# Reading a nanobody interface on a putative Mesorhizobium ligase

The starting design is a 126-residue nanobody that sits mainly through its CDR3 loop on a putative ligase from an unclassified Mesorhizobium. Every structure and outcome here is computed, and none has been tested experimentally.

Target sequence: MSGEPWYGIGRNGQAFFRWDLASHDPTDRLFFAILAEQMIVPILESRAVAWQRELGLGGKRIRPSHRHISLAMLGDHDGLPRLLVEDACYAGSLVRAQVFDVSFNRLSSFGGGALVLRASDGIPQFEAFWRAFTAALLDSPLKRAVPNSIEPHVTLLRDKARVSKVEERAVEPIGWTVREFVLIHSFLRQDRYQVIRRWQLSGQDDAHAVM

Starting nanobody: QVQLQESGGGLVAAGGSLRLSCAASGNISSFNIMGWYRQAPGKERELVASIDVYGSTAYADSVKGRFTISRDNAKNTVYLAMASLKPEDTAVYYCAAGKYWFPFSIGRDESDYDYWGQGTQVTVSS

Backbone model:
């Protein structure tokens, strides 16, 4: 059973699989995300390669530079509407949050055949960021793009046939300091991301680190 | 109170054209989704066309190429241009509007709409 080729987000944080109408095949996706830090990218890929081999998974690894924590999905489109991009940029500009650390210590499976890294006990600092992020989107035209709940995770690969049988297990923690979030245009047919906008988080830790 | 008022319905010969309008009144600044639904005798209400605030549209397969939805955001008004009308288009046409924009939906889900008009009869004679 393959996963749904579409999904919906909104309705006060409910993320649901929604089906697309048969009238066209979208080419563009818009979403907010936290990209994995540049220094972590090769480490994530090295681990993903090793786990894919160990677990006998034949699916496609996510392109290393595309690995991210998803925040909010703004739909699939046939060309991005200019006003939607403007509203998204405006909504992102309302976010006020401090830099924070993420750490992932579990290898697990999620729906849609996703092999993921997640945190066993949540990420308390992410919850503070999430509240600021959702508050900003609730004060914008995009308030129904905010899922009802979120579990931060990083997708490593997809294998619809085999990943659902993978048992969750502890792994050596991997993480980074989140200093920004981004608005991404995904070119669905090109497997390519363009960062439309970046927002820097405020840094109490940055002030200390400079010293 | 928000109210939606349809106009432009009536009797028309097969092959003819009509243009429906729906104007919103009341204490609301804008709608993020607007649409037209219809209900023929003995049938369930069905989506005809919808349009979101960003200009994305959805149409029922039975009306594609014949009907065009459009909106005027400044006036909170939605229009349905109906051409090449057929007897099977005979129905009560309902305007609907929703306060919120939902990714991927484009107004295909009736639960996205917060306000409904009283309906206007369209009758297409053979």
């Amino acid at each position: 059973m393959s996963g749904e080729p579409w999904y919906g987000i909104g309705r006060n944080g409910q993320a649901f699989f929604r089906w697309d109408l048969a009238s066209h095949d979208p080419t563009d996706r818009l979403f907010f995300a936290i990209l994995a830090e540049q220094m972590i990218v090769p480490i994530l890929e090295s681990r993903a390669v090793a786990w894919q081999r160990e677990l006998g998974l034949g699916g496609k690894r996510i392109r290393p530079s595309h690995r991210h924590i998803s925040l909010a999905m703004l739909g699939d489109h046939d060309g991005l509407p200019r006003l939607l991009v403007e509203d998204a940029c405006y909504a992102g500009s309302l976010v006020r949050a401090q830099v924070f650390d993420v750490s992932f210590n579990r290898l697990s499976s999620f729906g849609g055949g996703a092999l993921v890294l997640r945190a066993s006990d949540g990420i308390p600092q992410f919850e503070a960021f999430w509240r600021a992020f959702t508050a900003a989107l609730l004060d914008s035209p995009l308030k129904r793009a905010v899922p009802n709940s979120i579990e931060p995770h990083v997708t490593l690969l997809r294998d619809k046939a085999r990943v659902s049988k993978v048992e969750e297990r502890a792994v050596e923690p991997i993480g980074w300091t989140v200093r920004e979030f981004v608005l991404i245009h995904s070119f669905l047919r090109q497997d390519r991301y363009q960062v439309i906008r970046r927002w820097q988080l405020s840094g109490q830790d940055d002030a200390h680190a400079v010293m | 109170q928000v109210q939606l008022q349809e106009s432009g319905g009536g009797l028309v010969a097969a092959g003819g054209s009509l243009r429906l309008s729906c104007a919103a009144s009341g204490n609301i600044s804008s709608f993020n989704i607007m649409g037209w639904y219809r209900q023929a005798p003995g049938k369930e209400r069905e989506l005809v066309a919808s349009i979101d605030v960003y200009g994305s549209t959805a149409y029922a397969d039975s009306v594609k190429g014949r009907f065009t939805i459009s909106r005027d955001n400044a006036k909170n008004t939605v229009y349905l241009a109906m051409a090449s009308l057929k007897p099977e288009d005979t129905a009560v046409y309902y305007c609907a509007a929703g306060k919120y924009w939902f990714p991927f939906s484009i107004g295909r889900d009736e639960s996205d709409y917060d306000y409904w008009g009283q309906g206007t009869q369209v009758t297409v004679s053979s």

Numbering is sequential along each chain. The binder's CDR3 lays Tyr100, Trp101, Phe102, Pro103 and Phe104 across a surface that includes target Met73, Leu74, Leu142 and Arg144, while its Arg108 rests on target Leu21. From CDR2, Tyr54 packs against target Pro81, Leu83, Leu84 and Asp87, hydrogen-bonding to the last. Each trial mutates the parent sequence, meaning the best design so far.

## 1. Ser105Gly + Ile106Ser

Problem: Would Ser105Gly + Ile106Ser bind better or worse than the parent sequence?

Solution: Better, by prediction. Neither CDR3 position had a steady contact. Now the Gly105 backbone hydrogen-bonds to target Arg18, which Ser106 grazes. Binder Phe102 and Phe104 also gain packing on that arginine, and Phe104 adds a backbone hydrogen bond. Smaller side chains may let the loop settle closer. Both mutations are kept.

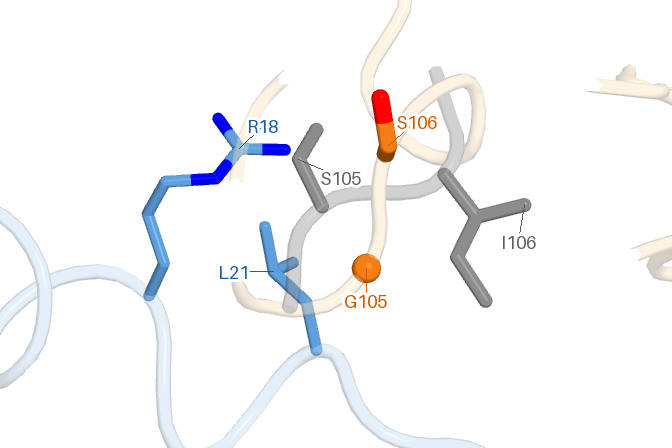
Ser105Gly + Ile106Ser near target Arg18 and Leu21, with old side chains gray, new ones orange and target residues blue. Each close-up shows one of several predicted models, with close polar atoms joined by dashes; the discussion ignores those that don't recur across predictions.

## 2. Trp101His + Pro103His

Problem: Does Trp101His + Pro103His improve binding, or is it a liability?

Solution: It is a major predicted liability. Binder Trp101 lay against target Leu74, Leu84 and Leu142, and Pro103 against Leu74 and Ala145. The variant has no reliable placement. Polar histidines probably suit this greasy patch poorly, though their separate effects are unknown.

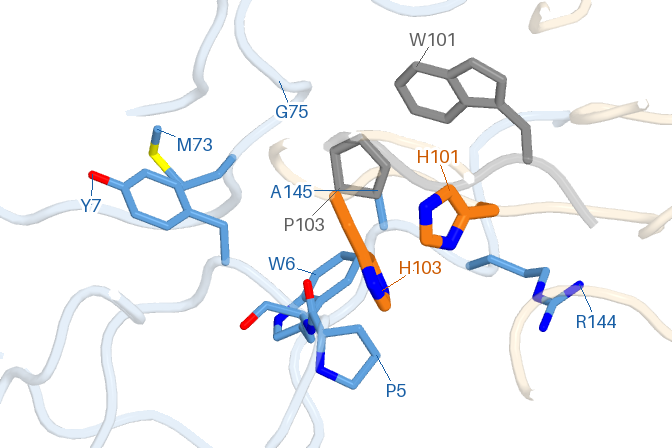
Trp101His + Pro103His with target Tyr7, Met73, Arg144 and Ala145.

## 3. Tyr54Met + Gly105Asp

Problem: Does binding survive Tyr54Met + Gly105Asp intact?

Solution: No, predicted binding weakens sharply, and no dependable pose emerges. Methionine cannot reproduce the hydrogen bond from binder Tyr54 to target Asp87, and aspartate may crowd the loop where it meets target Arg18. Either could be responsible.

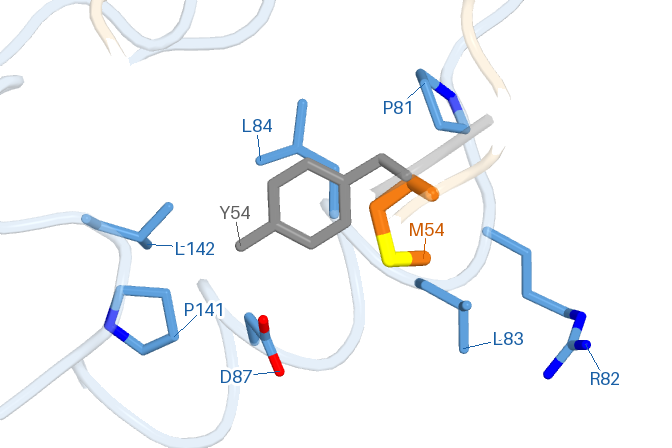
Tyr54Met laid onto the parent's pose, near target Leu83, Leu84 and Asp87.

## 4. Asp109Val

Problem: Could Asp109Val give the binder a tighter hold?

Solution: Yes, the modelled hold is tighter. The CDR3 aspartate only brushed target Leu21, whereas valine packs against it. A nonpolar neighbour likely suits leucine better than a charge that prefers water. Val109 joins the parent sequence.

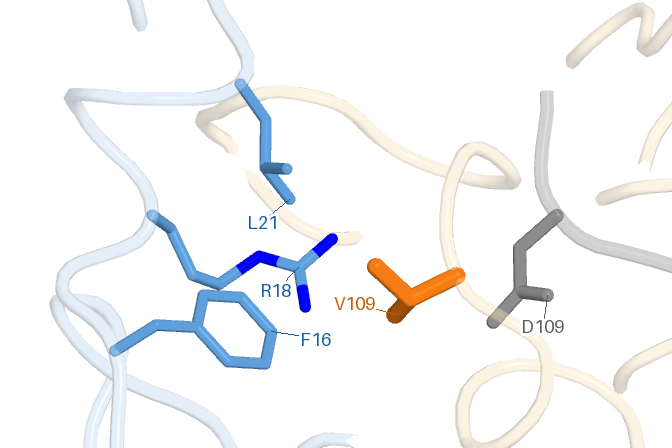
Asp109Val beside target Phe16, Arg18 and Leu21.

## 5. Tyr54Phe

Problem: Does the Tyr54Phe variant gain or lose affinity?

Solution: It loses much of its predicted affinity and cannot be placed with confidence. Phenylalanine retains the ring that packed among the target's leucines but lacks the hydroxyl. This suggests that the hydrogen bond to target Asp87 is an important anchor.

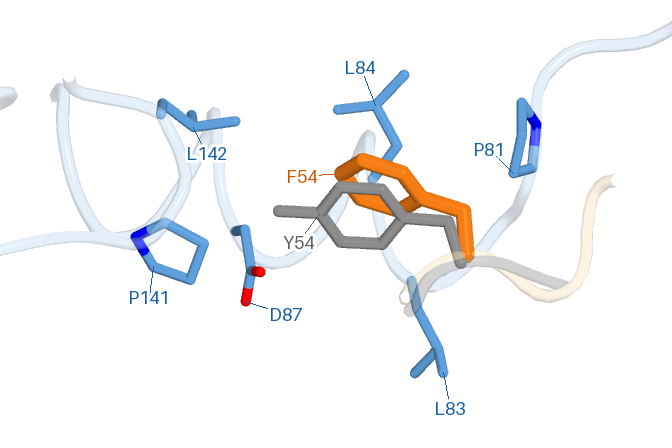
Tyr54Phe laid onto the parent's pose, near target Pro81, Leu84 and Asp87.

## 6. Tyr54Ile + Val109Glu

Problem: Would Tyr54Ile + Val109Glu bind better or worse than the parent sequence?

Solution: Far worse in the model, with no convincing pose. Isoleucine offers neither a ring nor a partner for target Asp87, and glutamate returns a charge to the position beside target Leu21. Both plausibly contribute.

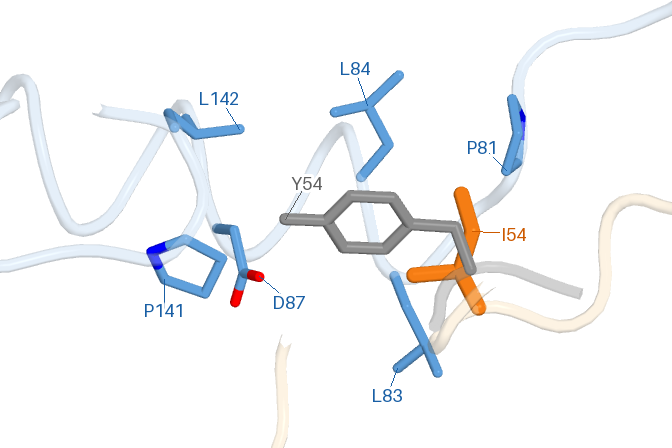
Tyr54Ile laid onto the parent's pose, near target Leu83, Asp87 and Leu142.

## 7. Gly105Ser

Problem: Is Gly105Ser an improvement or a liability?

Solution: It is a serious predicted liability. The pose shifts, and serine merely skims target Phe17 where glycine hydrogen-bonded to Arg18. Binder Phe102 and Phe104 lose their Arg18 contacts too. This reversal isolates glycine's contribution, which probably comes from its small size or backbone freedom.

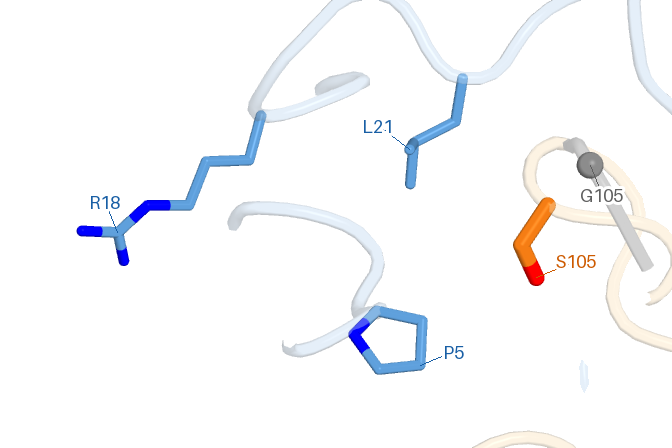
Gly105Ser with target Pro5, Arg18 and Leu21.

## 8. Phe102Trp + Asp112Glu

Problem: Does binding survive Phe102Trp + Asp112Glu?

Solution: No, computed binding falls steeply and the pose becomes uncertain. In the parent's CDR3, Phe102 packs against target Arg18 and Arg144, and Asp112 forms a salt bridge with Arg18. Both replacements preserve the chemistry but add size, so the fit here may be tight.

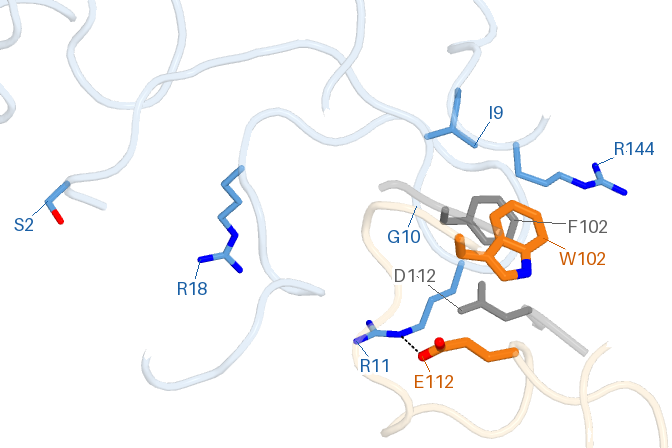
Phe102Trp + Asp112Glu with target Arg11, Arg18 and Arg144.

## 9. Arg108His + Asp112Glu

Problem: Could Arg108His + Asp112Glu tighten the hold?

Solution: No, the predicted hold is much looser. Binder Arg108 packed on target Leu21 and hydrogen-bonded to its backbone; the shorter histidine meets target Arg18 instead, in a shifted pose. Glu112 finds no steady partner, and Val109 loses target Leu21. Reach seems to matter, but neither mutation is isolated.

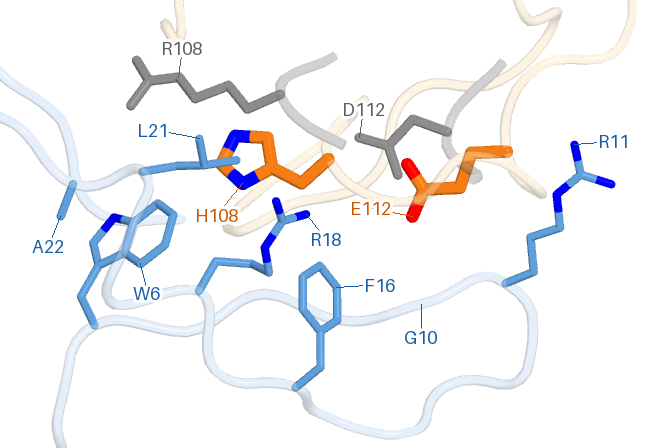
Arg108His + Asp112Glu with target Arg18, Leu21 and Ala22.

## 10. Ser106Gly + Glu110Gln

Problem: Does Ser106Gly + Glu110Gln gain or lose affinity?

Solution: It loses predicted affinity heavily, and the pose shifts. Binder position 106 still just grazes target Arg18, and position 110 still has no steady contact. The contacts do not explain this result.

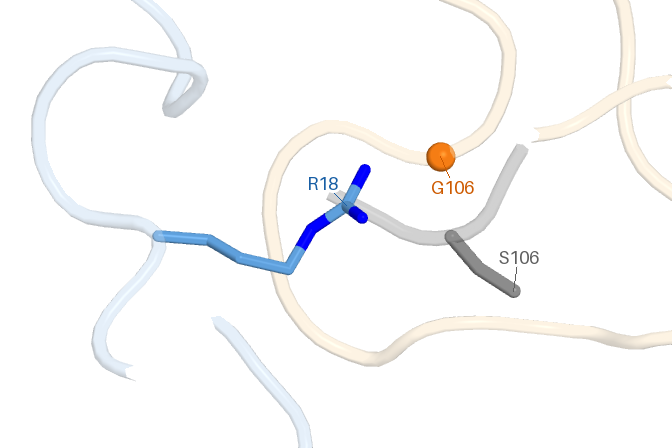
Ser106Gly beside target Arg18.

## 11. Gly105Ser + Arg108Tyr

Problem: Would Gly105Ser + Arg108Tyr bind better or worse than the parent sequence?

Solution: Much worse, by prediction, with no trustworthy pose. The replaced residues supplied hydrogen bonds to target Arg18 and the Leu21 backbone. Gly105Ser is damaging alone, so tyrosine's own effect remains unclear.

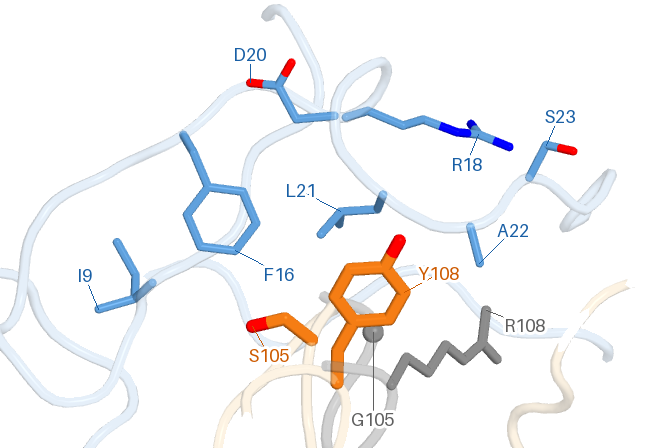
Gly105Ser + Arg108Tyr with target Arg18, Asp20 and Leu21.

## 12. Tyr54Phe + Glu110Ala

Problem: Does Tyr54Phe + Glu110Ala help binding or harm it?

Solution: It does severe harm in the model, leaving no reliable pose. Binder Glu110 had no steady contact to lose. The missing hydroxyl near target Asp87 is probably explanation enough, as in trial 5.

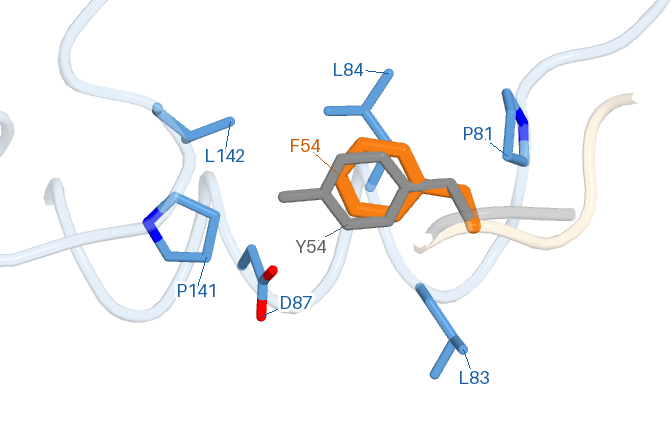
Tyr54Phe laid onto the parent's pose, near target Leu83, Leu84 and Asp87.

## 13. Trp101Asp

Problem: Does binding survive Trp101Asp intact?

Solution: No, predicted binding weakens drastically, and the binder finds no clear placement. Tryptophan spanned target Leu74, Leu84 and Leu142. A small, charged aspartate would cover little of that patch and be costly to bury there.

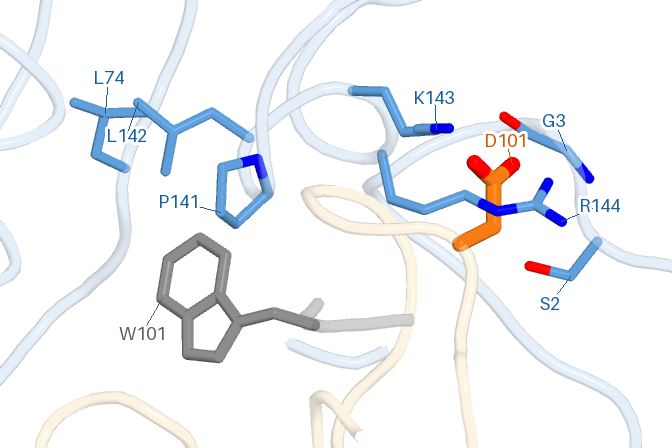
Trp101Asp laid onto the parent's pose, near target Leu74, Leu142 and Arg144.

## 14. Trp101Asp + Phe104Leu

Problem: Could Trp101Asp + Phe104Leu give a tighter hold?

Solution: No, the expected hold is far looser, and the pose is unresolved. Binder Phe104 lay against target Arg18, Trp19, Met73, Gly75 and Asp76. Leucine might fill that space less well, but Trp101Asp alone could account for the loss.

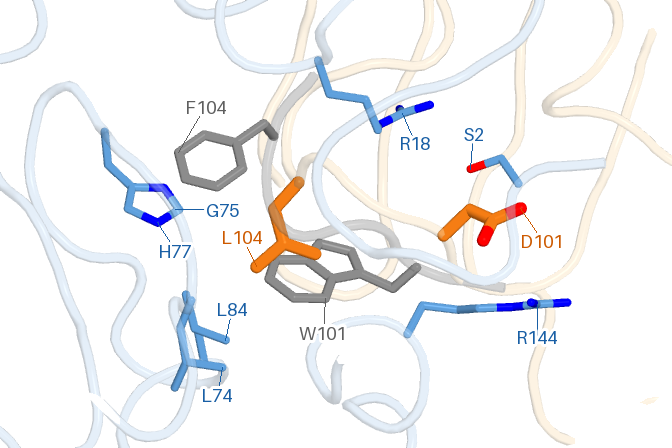
Trp101Asp + Phe104Leu laid onto the parent's pose, near target Arg18, Leu74 and Gly75.

## 15. Pro103Thr

Problem: Does the Pro103Thr variant gain or lose affinity?

Solution: It loses a great deal of computed affinity. Proline nestled against target Leu74 and Ala145; threonine meets Gly8 and Phe16 in a different pose. Proline's rigid, nonpolar ring may both fill the site and set the loop's shape.

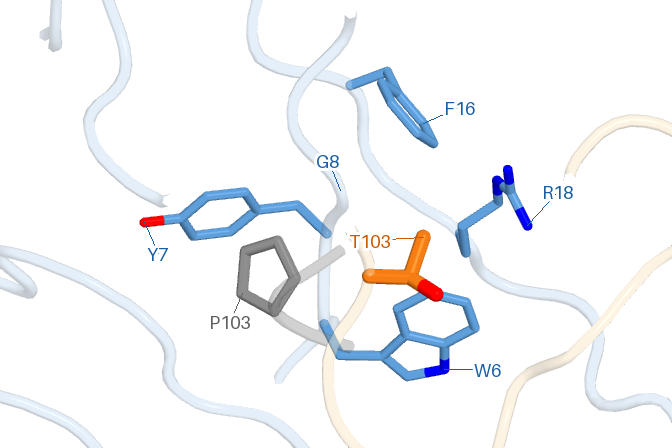
Pro103Thr with the parent binder laid onto the new pose, near target Tyr7, Gly8 and Phe16.

## 16. Asn32Met + Glu110Pro

Problem: Would Asn32Met + Glu110Pro bind better or worse than the parent sequence?

Solution: Better, according to the model. In CDR1, asparagine hardly reached target Pro141, while the longer, nonpolar methionine packs against it. Pro110, like the glutamate, makes no steady contact, though it might stiffen CDR3. The credit cannot be divided, and both mutations are carried forward.

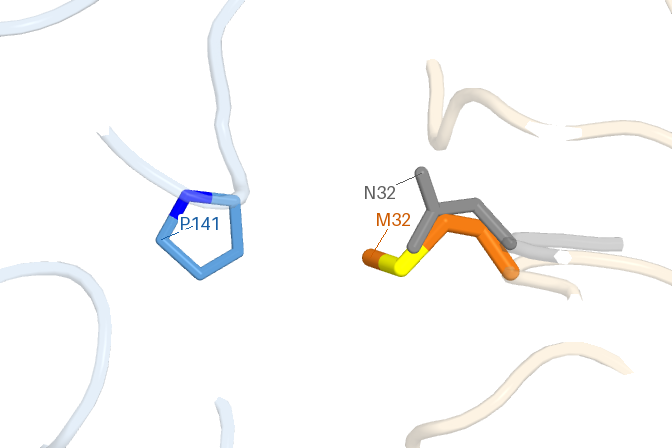
Asn32Met beside target Pro141.

## 17. Phe104Thr + Ser111Trp

Problem: Is Phe104Thr + Ser111Trp an improvement or a liability?

Solution: It is a large predicted liability, with no credible pose. Threonine probably cannot match phenylalanine's coverage of target Arg18, Trp19, Met73 and Gly75. Binder Ser111 only skimmed target Gly3, but a bulky tryptophan could also interfere.

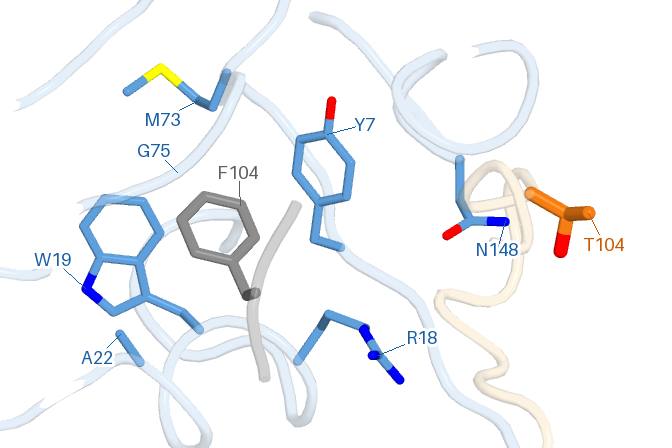
Phe104Thr laid onto the parent's pose, near target Arg18, Trp19 and Met73.

## 18. Phe102Val

Problem: Does binding survive Phe102Val?

Solution: No, modelled binding weakens greatly. Valine keeps target Arg144 but loses Arg18, apparently too short to span both. As the pose shifts, binder Phe104 leaves target Arg18 and Trp19 for Ser23. A new salt bridge from binder Asp114 to target Arg144 does not compensate.

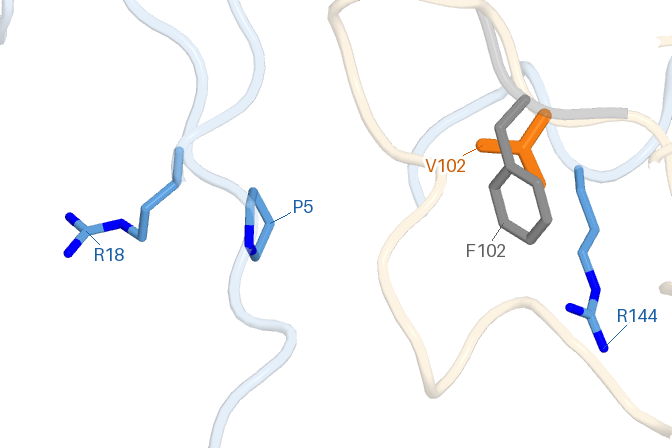
Phe102Val with target Pro5, Arg18 and Arg144.

## What this target wants

The best design comes from trial 16 and carries Asn32Met + Ser105Gly + Ile106Ser + Asp109Val + Glu110Pro. It is predicted to bind far better than the start, with a confidently modelled interface.

Final nanobody: QVQLQESGGGLVAAGGSLRLSCAASGNISSFMIMGWYRQAPGKERELVASIDVYGSTAYADSVKGRFTISRDNAKNTVYLAMASLKPEDTAVYYCAAGKYWFPFGSGRVPSDYDYWGQGTQVTVSS

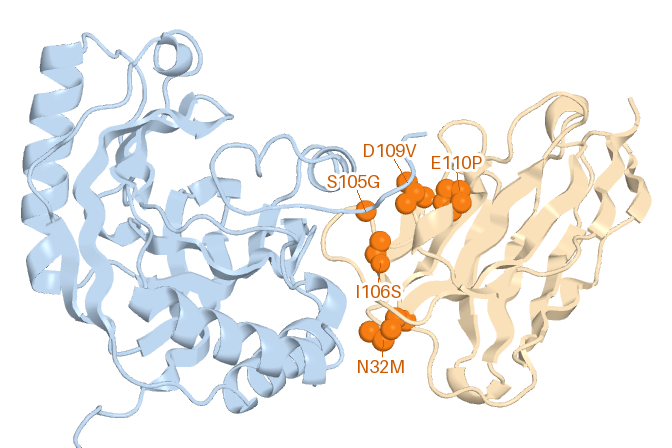
The final complex, with the target pale blue, the binder pale orange and side chains that differ from the start as orange spheres.

The predictions favor a largely aromatic binder core: Tyr54 with its hydroxyl for target Asp87, Trp101 on the target's leucine patch, Phe102 against both target Arg18 and Arg144, and a rigid Pro103. Binder Tyr100 and Phe104 add packing, though neither is tested alone.

They also favor surrounding target Arg18, with backbone hydrogen bonds from binder Phe104 and Gly105 and a salt bridge from Asp112. At the edges, target Leu21 suits the binder's nonpolar Val109 and long Arg108, and target Pro141 may suit Met32.

On this evidence, avoid removing the binder's Tyr54 hydroxyl, adding a side chain at 105, shrinking 102, replacing Pro103 or placing charge against the target's leucines.